User: The target is aryl-sulfate sulfotransferase from Methylocystis bryophila.

Target sequence: MEKNLDPGPPQKRSITIAGHKTSVSLEAAFWNVLRQLALDEGSSLAALVAKVDAGRGKANLSSALRVYALERTARAE

Starting antibody Fv, each chain numbered sequentially: VH: QVQLVQSGAEVRKPGASVKVSCKASGDTFNLSVISWVRQAPGQGLEWMGSILVVFRFPAYAQKFQGRVTITADESTSTAYMELSSLRSEDTAIYYCARRGITPAYLDSWGKGTLVTVSS VL: DIQMTQSPSTLSASIGDRVTITCRASEGKNKSAAWYQQKPGKAPKLLIYKTSNLSSGAPSRFSGSGSGTDFTLTISSLQPDDFATYYCQQSDGFKITFGGGTKLEIK

Expert: All structures and changes in binding discussed here are predictions, not measurements.

User: What does the first step, heavy-chain L31N with light-chain G93E, do?

Expert: The pair lowers predicted affinity, so the starting design remains the current lead. Heavy-chain L31 rests against target N32, V33 and Q36, while light-chain G93 grazes target A74 and A76. Polar asparagine may suit V33 less than leucine does, but the variant cannot be placed reliably, so its contacts are unknown.

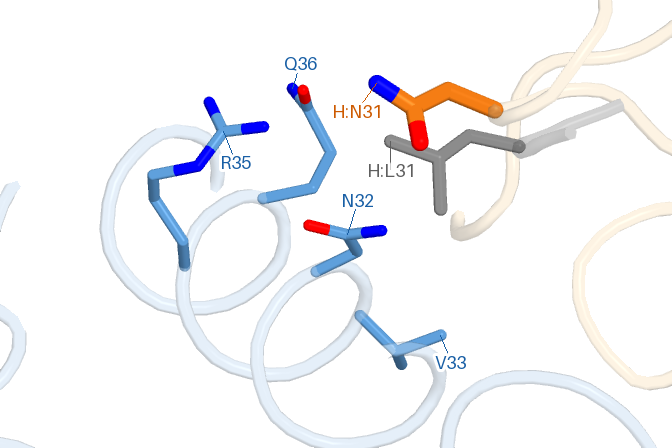
Heavy-chain L31N near target N32, V33 and Q36, with the old side chain gray, the new one orange and target residues blue. Throughout, dashed lines are the polar contacts of just the one model drawn; the description keeps to bonds found in a majority of the models.

User: And heavy-chain L31N/I101T?

Expert: It scores below the current lead and is dropped. Heavy-chain I101 lies against target V33, Q36, L37 and T73, a partly hydrophobic surface that the smaller, more polar threonine may cover poorly. The new binding geometry is uncertain, however, and L31N could be responsible.

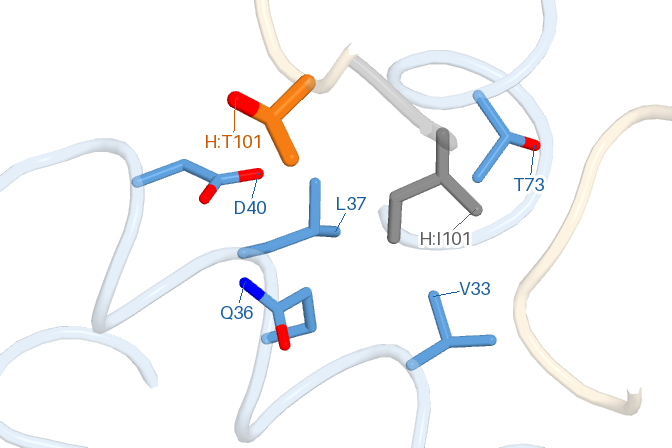
Heavy-chain I101T, overlaid on the earlier pose, with target V33, Q36, L37 and T73.

User: How about heavy-chain V54I/P58I with light-chain F94N?

Expert: This design is predicted to bind better and becomes the current lead. Heavy-chain I54 keeps valine's contacts with target A29 and V33, offering more nonpolar surface, while position 58 stays out of steady contact. Light-chain N94 only brushes target T73 and A74, where phenylalanine packed. Heavy-chain F55 gains target L70 and T73, and heavy-chain L31 loses target Q36. Better seating of F55 may explain the gain, but no single mutation can be credited.

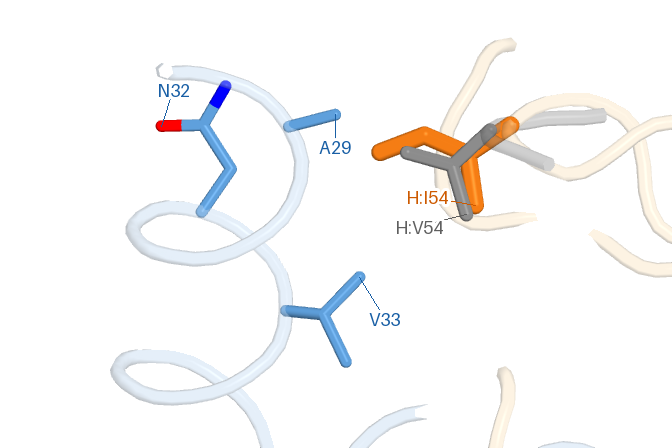
Heavy-chain V54I beside target A29, N32 and V33.

User: What happens with heavy-chain F55V and light-chain S91L?

Expert: Predicted affinity is far lower, and neither is kept. Heavy-chain F55 spans target F30, V33, L70 and T73, whereas light-chain S91 has no lasting contact. Valine is probably too small for that patch, though there is no dependable pose to confirm it.

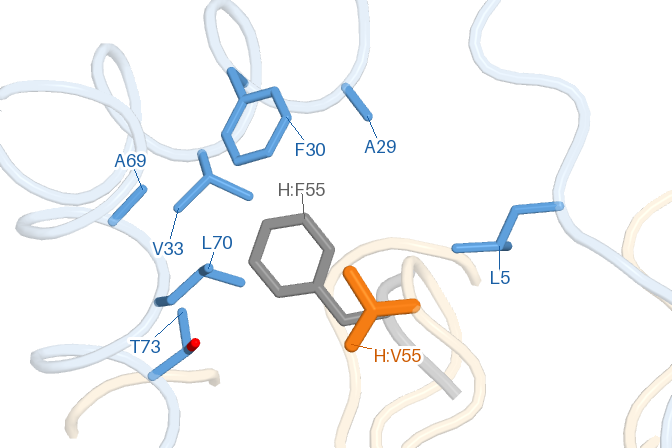
Heavy-chain F55V, overlaid on the earlier pose, with target F30, V33, L70 and T73.

User: What about heavy-chain R56F/I101H/A104Y?

Expert: That is a far poorer predicted binder, so the current lead stands. Before the change, heavy-chain R56 meets target L5, heavy-chain I101 covers the patch around target V33 and L37, and heavy-chain A104 skims target A76 and E77. The new rings may crowd the interface, but their placement is unresolved.

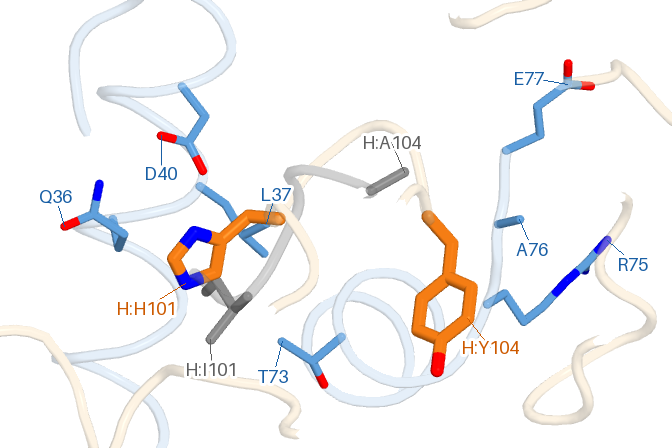
Heavy-chain I101H/A104Y with target Q36, L37, D40, T73, A76 and E77.

User: And heavy-chain F55R/I58L with light-chain G93N?

Expert: The combination is computed to be highly unfavorable and is discarded. Heavy-chain I58 has no stable contact, and light-chain G93 only grazes target A74, R75 and A76. Suspicion therefore falls on heavy-chain F55R, which would bring a charge to the hydrophobic patch at target F30, V33 and L70, although the variant has no trustworthy pose.

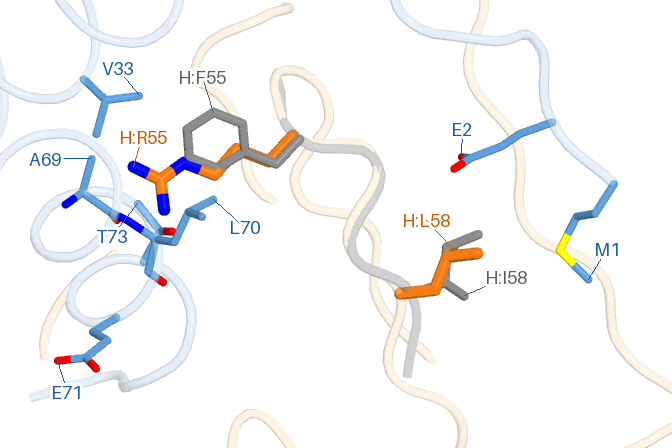
Heavy-chain F55R/I58L, overlaid on the earlier pose, with target V33, L70, E71 and T73.

User: How does heavy-chain P103K with light-chain G93D fare?

Expert: It scores above the current lead and replaces it. Where proline brushed target A76 and E77, heavy-chain K103 forms a salt bridge with target D40. Light-chain D93 turns glycine's faint touch into a main-chain hydrogen bond with target A74. Heavy-chain T102 also gains target L37, though heavy-chain L31 loses target V33, and heavy-chain L52 and F55 ease off target T73. The new polar contacts plausibly outweigh the lost packing.

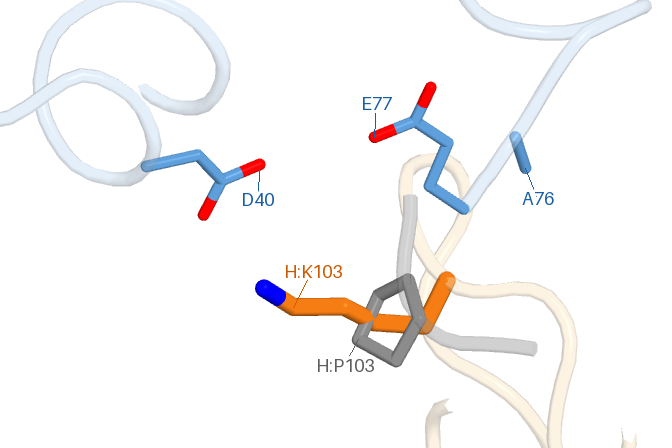
Heavy-chain P103K near target D40, A76 and E77.

User: What does heavy-chain F57I/I101V do?

Expert: Predicted affinity is higher, and both mutations carry forward. Heavy-chain I57 gives up phenylalanine's contact with target L70. Heavy-chain V101 only skims target R72, T73 and A76, where isoleucine pressed on target V33 and T73. These thinner contacts do not explain the gain.

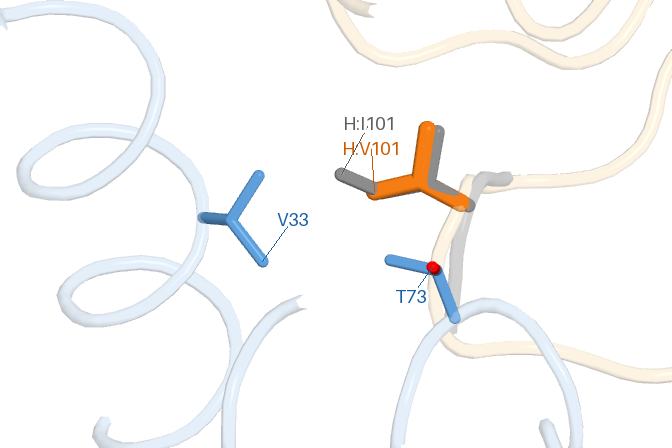
Heavy-chain I101V beside target V33 and T73.

User: And heavy-chain N30I with light-chain D93Y?

Expert: This variant is predicted to bind far worse and is set aside. Heavy-chain I30 loses asparagine's slight touch on target N32. Light-chain Y93 keeps the backbone hydrogen bond to target A74 and adds packing there, so the contacts hardly explain the drop. Removing a negative charge near target R75 may matter.

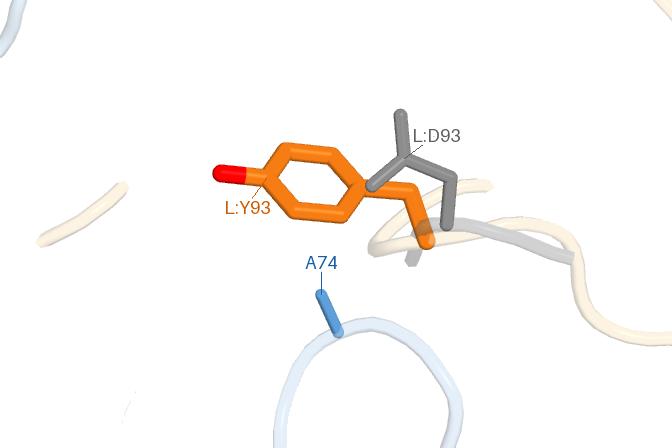
Light-chain D93Y beside target A74.

User: What comes of heavy-chain L31F with light-chain N94I?

Expert: It scores far below the current lead, which stays. Heavy-chain L31 leans on target N32, and light-chain N94 lightly meets target T73 and A74. A bulkier ring or the loss of a polar amide could disturb the fit, but the modelled complex is too uncertain to tell.

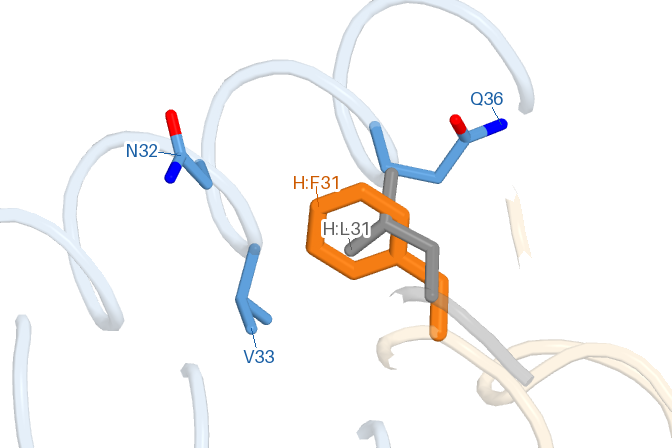
Heavy-chain L31F with target N32, V33 and Q36.

User: How about heavy-chain R56E/K103R?

Expert: The pair is computed to be unfavorable and is not kept. Heavy-chain R103 preserves the salt bridge to target D40. Heavy-chain E56 retains arginine's contact with target L5 but loses target N4. That loss, the charge reversal or the different shape at 103 could each contribute.

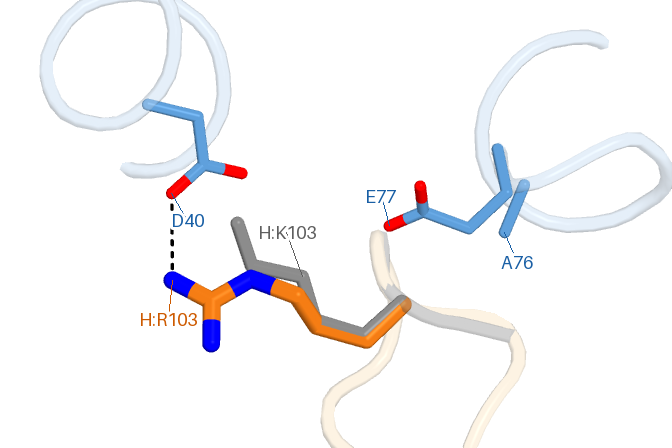
Heavy-chain K103R near target D40, A76 and E77.

User: And heavy-chain L31Y/Y105K?

Expert: Predicted affinity is much lower, leaving the current lead unchanged. Heavy-chain Y31 adds a hydrogen bond to the existing contact with target N32, while heavy-chain K105 loses tyrosine's light touch on target E77. Elsewhere, heavy-chain R99 bonds to target T73 and light-chain N94 settles against target A74. However, backbone hydrogen bonds vanish between heavy-chain T102 and target E77, and between light-chain D93 and target A74, perhaps outweighing those gains.

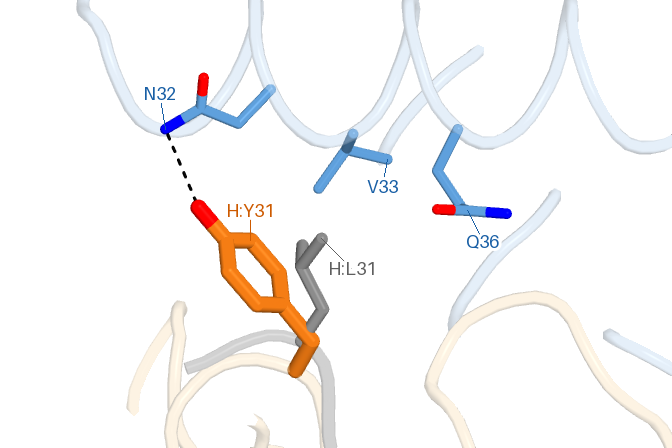
Heavy-chain L31Y with target N32, V33 and Q36.

User: What does heavy-chain L52Q with light-chain S91L give?

Expert: It gives a better predicted binder, which becomes the current lead. Heavy-chain Q52 hydrogen-bonds to target T73, which leucine only grazed, and light-chain L91 reaches target A76, where serine had no steady contact. Heavy-chain R99 bonds to the backbone of target T73, and target R75 gains a salt bridge with light-chain D92 and packing from light-chain D93. Together these seem to offset heavy-chain L31 leaving target N32 and heavy-chain T102 losing its bond to target E77. Since S91L is tolerated here, F55V looks the likelier cause of the drop in step four.

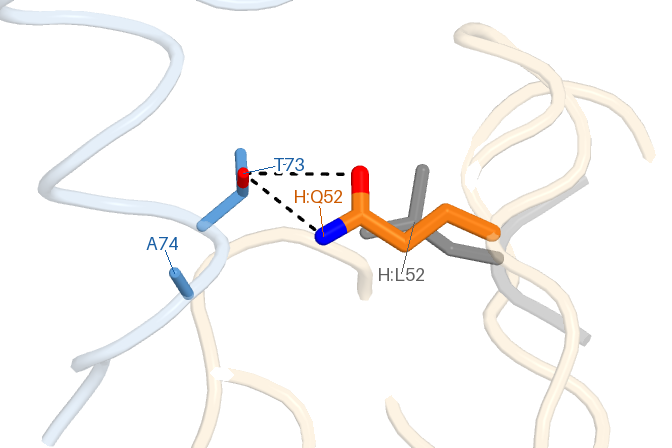
Heavy-chain L52Q beside target T73 and A74.

User: What about heavy-chain N30E with light-chain T51A?

Expert: Predicted affinity is about the same, so the current lead is retained. Heavy-chain E30 brushes target N32 as asparagine did, and light-chain position 51 has no steady contact either way. Heavy-chain L31 regains target N32 without evident benefit.

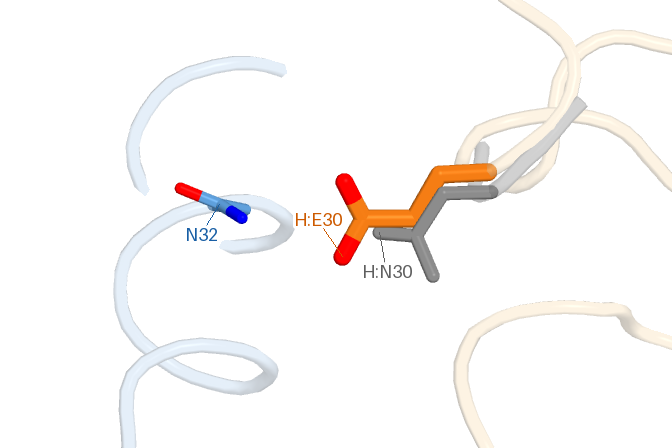
Heavy-chain N30E beside target N32.

User: And heavy-chain F55I with light-chain L91F?

Expert: The design is predicted to bind far worse, and both mutations are dropped. Heavy-chain I55 holds target F30, V33 and L70 but loses the ring's contact with target A29. Light-chain F91 spreads beyond target A76 to A74 and R75. Heavy-chain Q52 gains packing on target T73, but heavy-chain R99 and V101 lose their hold there, and heavy-chain I54 loses target V33. Either mutation may unseat these neighbors.

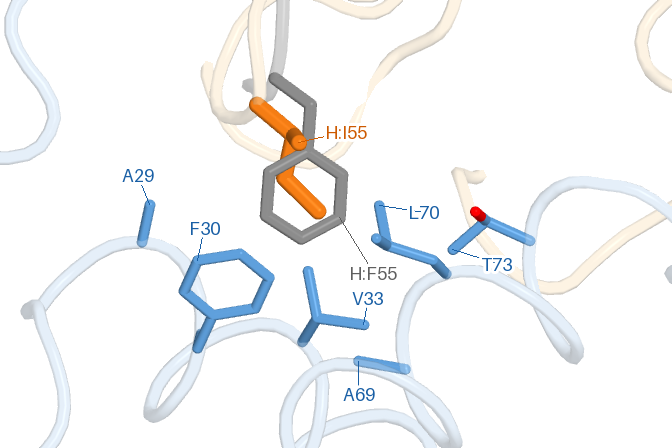
Heavy-chain F55I with target A29, F30, V33 and L70.

User: Which design is best overall?

Expert: The lead from step thirteen, which has a confidently modelled interface and is predicted to bind far better than the start. It carries heavy-chain L52Q/V54I/F57I/P58I/I101V/P103K and light-chain S91L/G93D/F94N.

Final sequence: VH: QVQLVQSGAEVRKPGASVKVSCKASGDTFNLSVISWVRQAPGQGLEWMGSIQVIFRIIAYAQKFQGRVTITADESTSTAYMELSSLRSEDTAIYYCARRGVTKAYLDSWGKGTLVTVSS VL: DIQMTQSPSTLSASIGDRVTITCRASEGKNKSAAWYQQKPGKAPKLLIYKTSNLSSGAPSRFSGSGSGTDFTLTISSLQPDDFATYYCQQLDDNKITFGGGTKLEIK

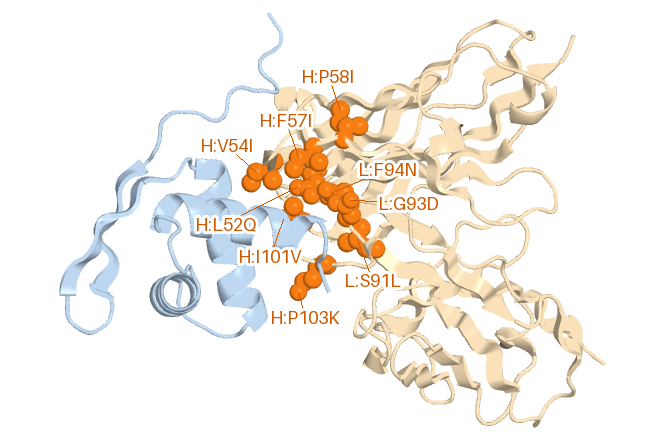
The final complex, with the target pale blue, the binder pale orange and side chains that differ from the start as orange spheres.

User: What does this target want from a binder?

Expert: The predictions favor hydrophobic cover for the helical patch at target A29, F30, V33 and L70, supplied by heavy-chain I54 and the aromatic F55. Target D40 suits a hydrogen-bonding partner and a positive charge, here heavy-chain T102 and K103. Target T73 takes hydrogen bonds from heavy-chain Q52 and R99, with the compact heavy-chain V101 alongside. Light-chain D93 and N94 bond through their backbones to target A74, acidic light-chain D92 and D93 pair with target R75, and aliphatic light-chain L91 covers target A76.

The predictions disfavor designs that replace heavy-chain F55 with valine, isoleucine or arginine, put asparagine or an aromatic residue at heavy-chain 31, make heavy-chain 101 polar, or place rings at light-chain 91 or 93. Every step combines mutations, so each of these preferences is an inference.